Q: The target is large ribosomal subunit protein bL17 from the Terrabacteria group.

Target sequence: MKNRKLGRDSAHRKALLRNMATSLIVHGRIETTEKKAYELRSYADKLVTLAKRGDLHARRQAAAIVFNVVADEKTGQTALQKLFDEVGPRYADRNGGYTRVIKAEKRRGDAADMAYIEFV

Starting minibinder: DELSKEEKERKAIEEFFKQLILAKKYFIKRLIKAKENGASGKIFKKIKKNYKFDVPIIKDQFLEAMKEINQ

Predicted starting complex, target first:
Amino acid sequence: MKNRKLGRDSAHRKALLRNMATSLIVHGRIETTEKKAYELRSYADKLVTLAKRGDLHARRQAAAIVFNVVADEKTGQTALQKLFDEVGPRYADRNGGYTRVIKAEKRRGDAADMAYIEFV
Amino acid sequence: DELSKEEKERKAIEEFFKQLILAKKYFIKRLIKAKENGASGKIFKKIKKNYKFDVPIIKDQFLEAMKEINQ
Repeated sequence: MKNRKLGRDSAHRKALLRNMATSLIVHGRIETTEKKAYELRSYADKLVTLAKRGDLHARRQAAAIVFNVVADEKTGQTALQKLFDEVGPRYADRNGGYTRVIKAEKRRGDAADMAYIEFV
Repeated sequence: DELSKEEKERKAIEEFFKQLILAKKYFIKRLIKAKENGASGKIFKKIKKNYKFDVPIIKDQFLEAMKEINQ
């Protein structure tokens, strides 16, 4: 029996991960379930690697993941601009490990294992 | 609640120009702040380079939206 990805649910899950990645860039830190935090690390590592390259091709690849939302209303900076203008340069001298996952208290209602994911 | 093709095209064109205006405003604000901070020529070149790359991204997004509308 071969491993299967969810079809329609896979598209929904991809959109969820894109929203979380976008929020992580905008806020620097988000809280989610522990499982989602670890899954998000892969997206975040890819995005930082692209941001460190900084060329147009890298921007096009990142634009396929990061949603076009405003990160800073005062300047009009978008999430994609913040990724390339602030996040990438921050990690110019680092090779991998751009995020950390910090366990948080279990969520009261369903006792879900919660975690923060943040840029280091 | 379904928009006509013409309405979708109008919204895509409006979004395109809105994004160009926002990118220019951000670029200008970065230039002003860099000048106030006494930034080096390297910083100004980086700000100009990043703006130069924002425009093709905005254009890509517009063209993609138009393709989806016209399918």

A: All structures and binding outcomes here are computed, with nothing measured in an experiment.

Q: How does R30H alter the way the binder recognises the target?

A: Recognition is predicted to worsen. R30, on the binder's first helix, forms a salt bridge with target D85, which the shorter, mostly neutral histidine hardly reaches. The starting design remains the template, the best design so far.

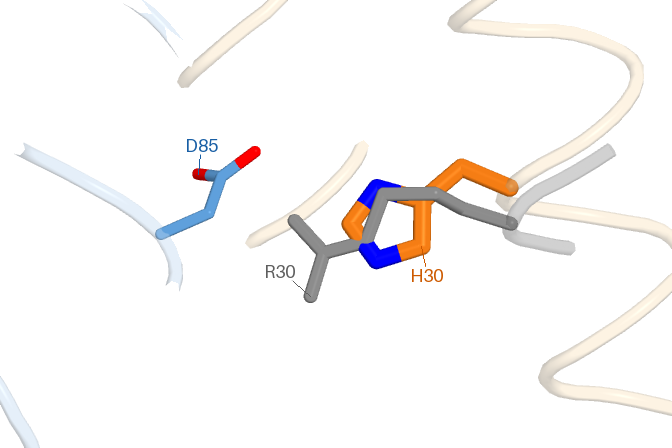
R30H beside target D85, with the old side chain gray, the new one orange and target residues blue. Dashes in these pictures mark polar contacts in a single prediction; the discussion ignores those that don't recur across predictions.

Q: Does Y26Q make the binder bind better?

A: No, predicted binding is far worse. In the first helix, Y26 lies against target T75, Q77, Q81 and D85, hydrogen-bonding to Q77 and D85. The glutamine variant has no reliable placement, suggesting that a smaller polar group cannot replace the ring.

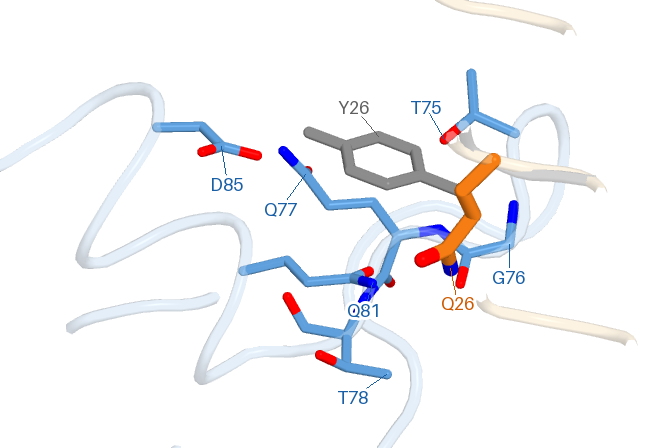
Y26Q overlaid on the earlier design's pose, near target T75, Q77, Q81 and D85.

Q: Say we put A23E and K29R into the first helix. Gain, loss, or no real change?

A: A large predicted loss. E23 hydrogen-bonds to target Q81, which alanine only grazes, but binder D54 loses its hold on Q81. R29 keeps contact with target T75 while dropping lysine's hydrogen bond to the target K74 backbone. Either substitution could be responsible.

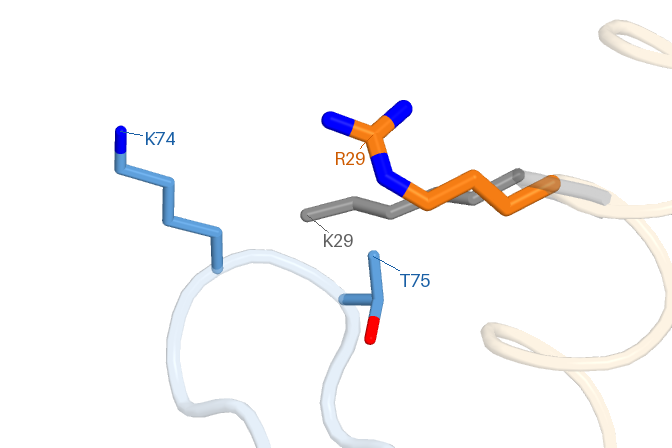
K29R beside target K74 and T75.

Q: Can the variant with E15D and D60S out-bind the template?

A: No, it is predicted to fall short. Binder position 15 only brushes target N68 either way. In the second helix, serine gives up D60's salt bridge to target R60, and binder R30 and P56 also lose packing. The missing charge pair is a plausible cause, though it is not isolated.

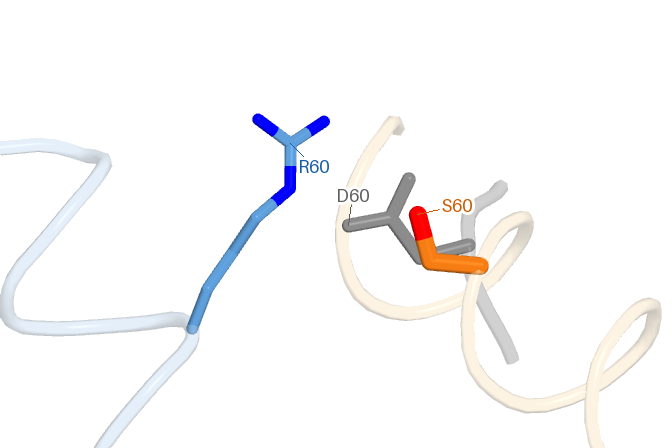
D60S beside target R60.

Q: How do E15G and R30G together alter recognition?

A: It worsens sharply in the prediction, with no dependable bound arrangement. The salt bridge to target D85 and a faint contact with target N68 are removed, and two flexible glycines may also destabilise the first helix.

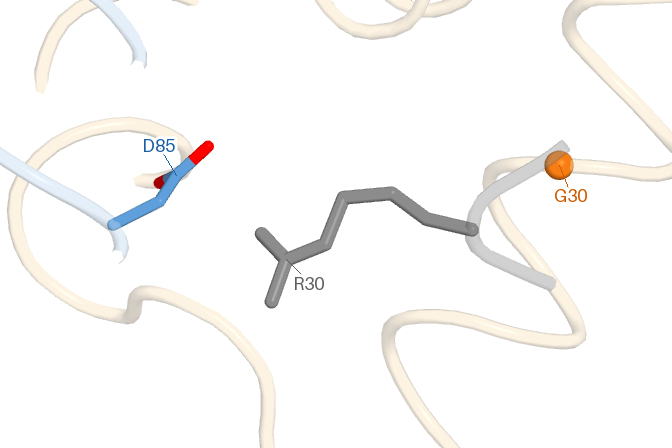
R30G overlaid on the earlier design's pose, near target D85.

Q: Does I57W improve binding?

A: No, modelled binding falls steeply. I57, in the second helix, nestles against target L56, R59 and R60. The variant cannot be placed with confidence, perhaps because tryptophan is too bulky for that space.

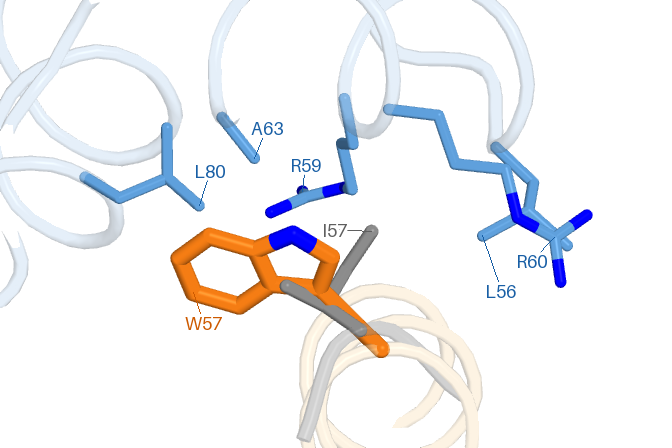
I57W overlaid on the earlier design's pose, among target L56, R59 and R60.

Q: Suppose we make K29Y. Gain, loss, or neither?

A: A predicted gain, and this variant becomes the template. Tyrosine gives up the hydrogen bond to the target K74 backbone but still rests on target T75, while binder R30 loses some packing. A broad ring may cover the threonine better than a flexible lysine does.

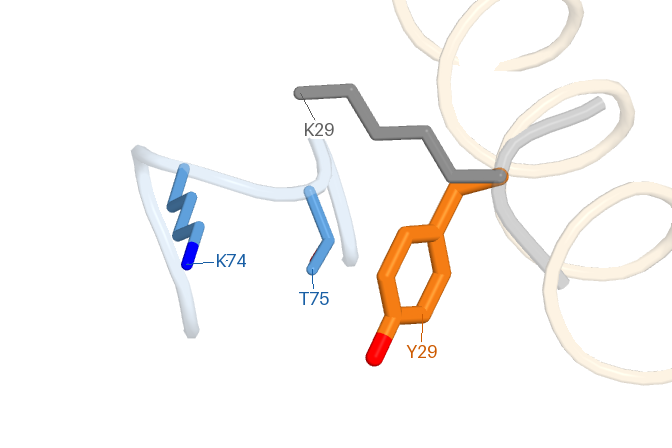
K29Y beside target K74 and T75.

Q: Can Q61A out-bind this template?

A: No, it is predicted to fall far short. Q61, in the second helix, hydrogen-bonds to target N68, and with alanine no convincing complex emerges. A methyl group is probably too short to reach that loop.

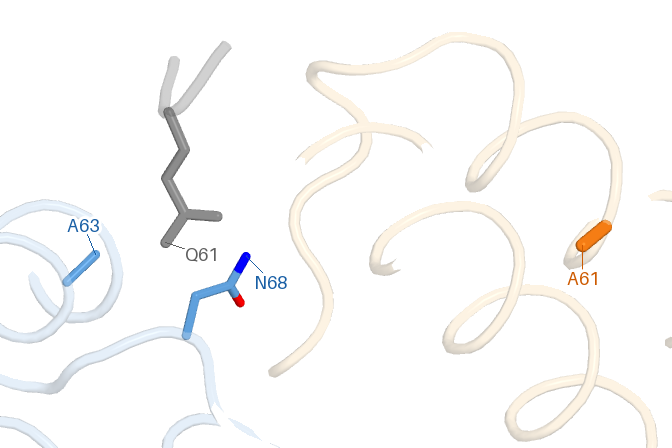
Q61A overlaid on the earlier design's pose, near target A63 and N68.

Q: How does Q61M alter recognition?

A: Predicted recognition is about the same, so the template keeps Q61. Methionine replaces the hydrogen bond with packing against target N68. Alongside the alanine result, this suggests that reach matters more here than polarity.

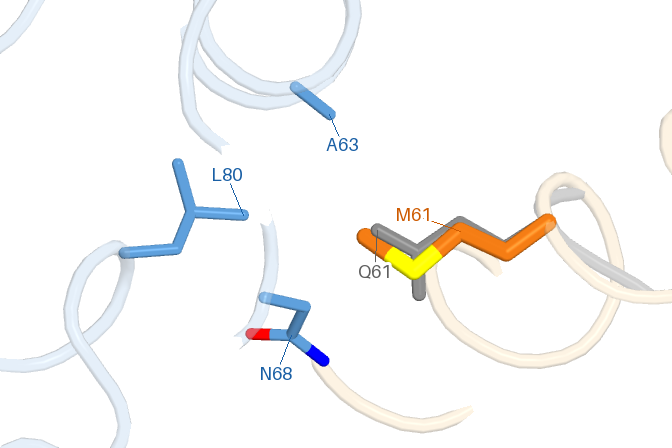
Q61M near target A63, N68 and L80.

Q: Does Y29Q make the binder bind better?

A: No, computed binding is worse. Glutamine only skims target T75, where tyrosine packs. Binder Q19 and K25 also lose contacts with target N68 and E73 respectively, although binder R30 regains packing. This fits the idea that covering T75 matters.

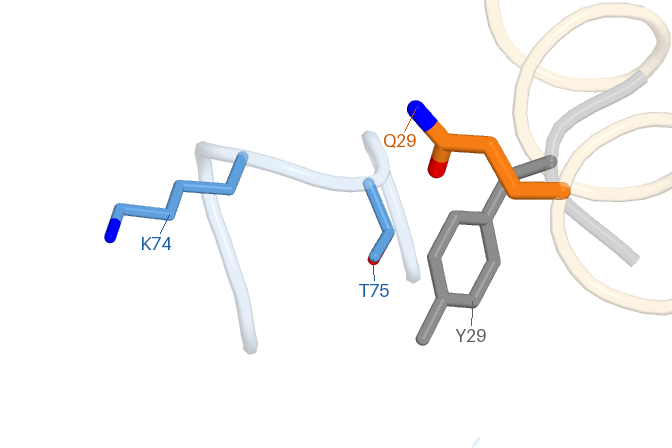
Y29Q beside target K74 and T75.

Q: Say we combine Q19R and F53D. Gain, loss, or no real change?

A: A predicted gain, and both enter the template. In the first helix, R19 adds a hydrogen bond to the existing packing against target N68. In the second, D53 keeps phenylalanine's contacts with target L56 and R59 but not D55, and its charge may suit the nearby arginine. Binder K49 gains a hydrogen bond to the target G54 backbone and binder D54 a salt bridge to target R59, while a few other contacts disappear. Neither substitution can be credited alone.

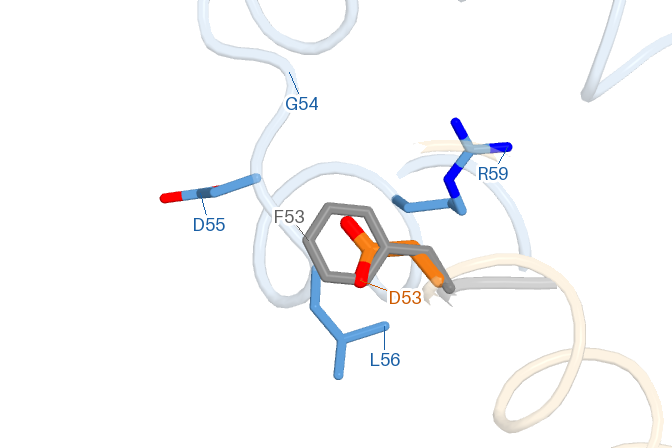
F53D among target G54, D55, L56 and R59.

Q: Can the P56R variant out-bind that template?

A: Yes, it is predicted to, and it becomes the template. Both side chains touch target L56, and arginine brings a like charge close to target R60, so the contacts do not explain the gain. Removing a proline may steady the second helix.

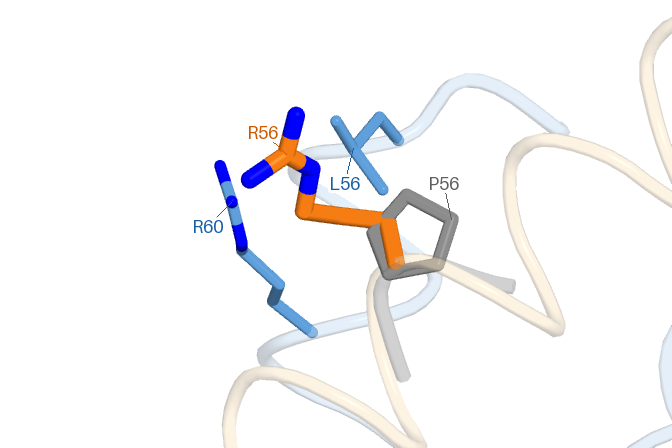
P56R beside target L56 and R60.

Q: What does R30Q do to recognition?

A: It is essentially unchanged in the prediction, and R30 stays. Glutamine replaces the salt bridge to target D85 with a hydrogen bond. Since histidine barely reaches and does worse, a well-placed polar group seems to matter more than charge.

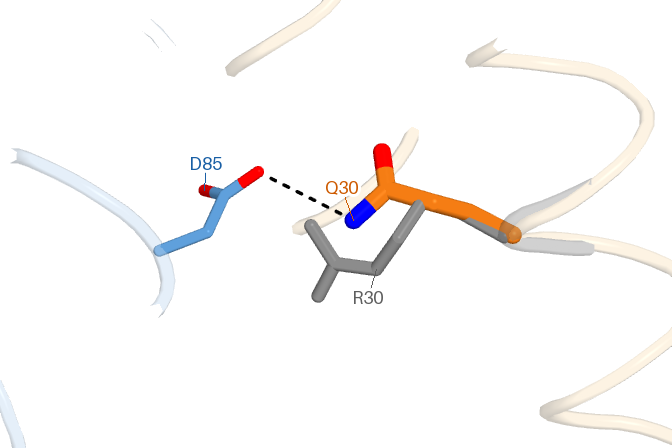
R30Q beside target D85.

Q: Does I57T improve binding?

A: No, expected binding is far worse. In this template, I57 sits against target R59, R60 and A63. Threonine only grazes target R59, A63 and L80, and binder L22 loses contact with target G76. The smaller, more polar side chain probably leaves the site underfilled.

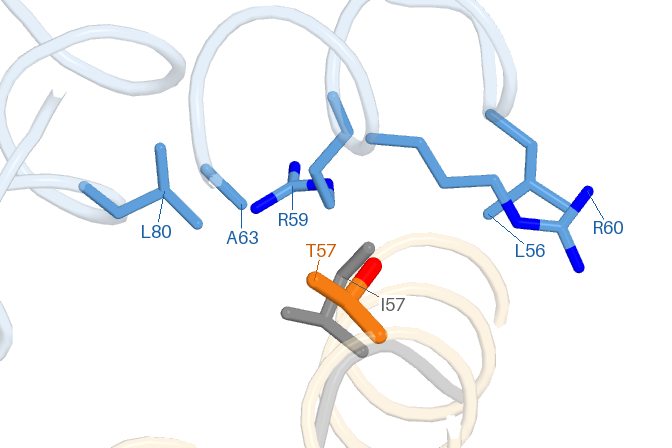
I57T among target R59, R60, A63 and L80.

Q: Suppose we introduce Y26F. Gain, loss, or neither?

A: A predicted loss. The ring still lies against target Q77, Q81 and D85, but without the hydroxyl the hydrogen bonds to Q77 and D85 vanish. Binder R30 also loses packing on D85. Tyrosine's polar tip appears to contribute alongside its ring.

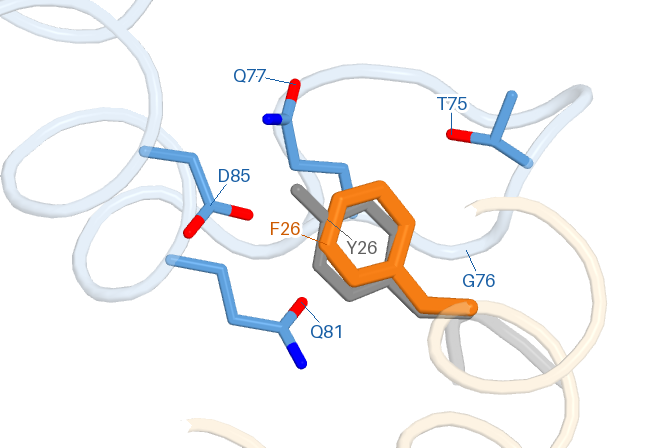
Y26F near target T75, Q77, Q81 and D85.

Q: Can Y26T with D60A out-bind the template?

A: No, it is predicted to fall far short, with no trustworthy bound structure. The pair removes the ring that meets target Q77, Q81 and D85 and the salt bridge to target R60, probably loosening both helices' grip.

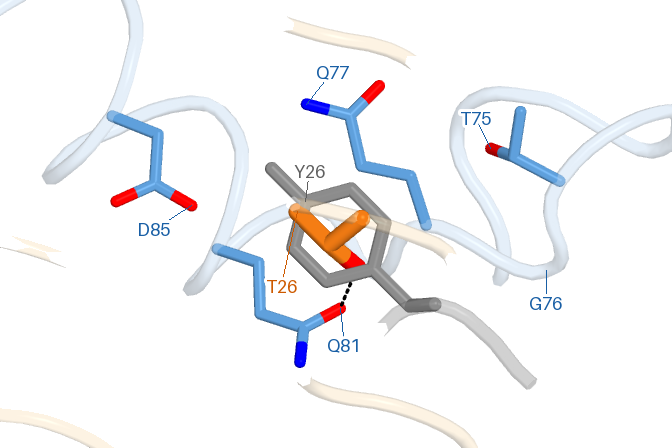
Y26T near target Q77, Q81 and D85.

Q: How do D53G and I57D alter recognition?

A: Predicted recognition is much worse, and the binder's placement is uncertain. Glycine removes a side chain touching target L56, while aspartate puts a charge where isoleucine packs against target R59, R60 and A63. Nearby arginines may not make up for the lost nonpolar contact, though the two effects cannot be separated.

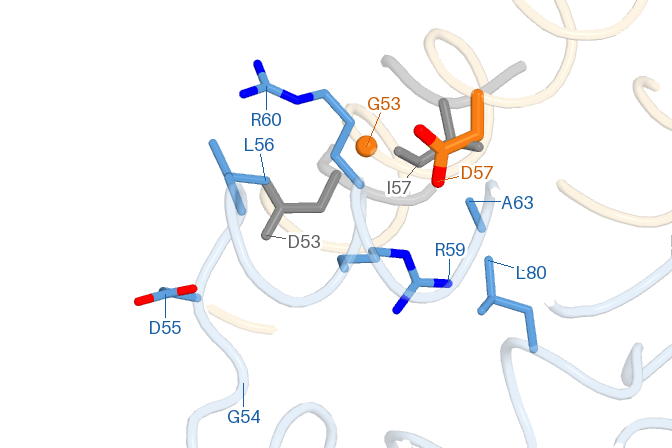
I57D and D53G near target L56, R59, R60 and A63.

Q: Do Y26A and D54H make the binder bind better?

A: No, modelled binding is far worse, without a reliable pose. Alanine removes the tyrosine's ring and hydroxyl, while histidine replaces an aspartate that pairs with target R59 and hydrogen-bonds to target Q81. Both losses may contribute.

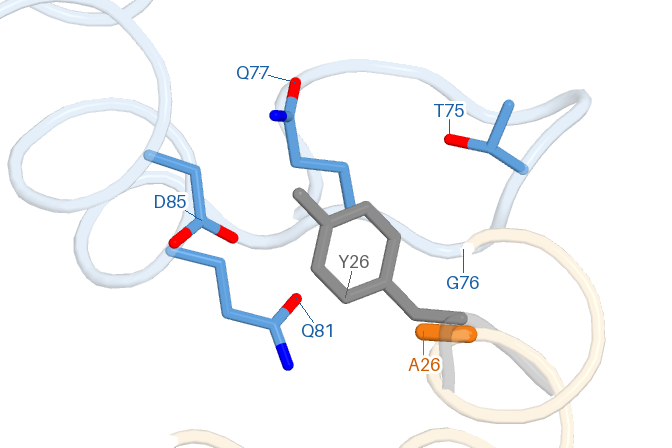
Y26A overlaid on the earlier design's pose, near target Q77, Q81 and D85.

Q: Which design comes out best overall?

A: The template carrying Q19R, K29Y, F53D and P56R. It is predicted to bind far better than the start, with a confidently modelled interface.

Its sequence: DELSKEEKERKAIEEFFKRLILAKKYFIYRLIKAKENGASGKIFKKIKKNYKDDVRIIKDQFLEAMKEINQ

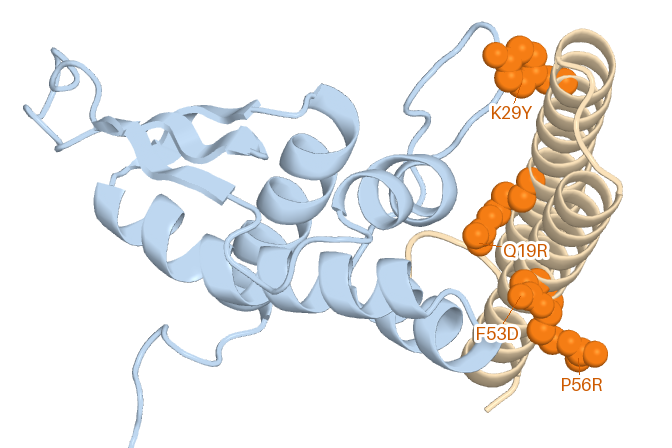
The whole final complex, with the target pale blue, the binder pale orange and side chains that differ from the start as orange spheres.

Q: What does this target want from a binder?

A: On the binder's first helix, the predictions favor tyrosine at 26, for packing and hydrogen bonds to target Q77 and D85, and tyrosine at 29 over target T75. Position 30 does best with a long hydrogen-bond donor, arginine or glutamine, that reaches target D85.

On the second helix, they favor a medium-sized nonpolar isoleucine at 57, arginine over proline at 56, and glutamine or methionine at 61 to reach target N68. Aspartates at binder 54 and 60 pair with target R59 and R60, though their value is inferred only from double substitutions. Binder R19 and D53 are likewise supported only as a pair.

The predictions weigh against bulky or small polar residues at binder 57, removing the ring or hydroxyl at 26, and shortening the side chains that reach target N68 and D85.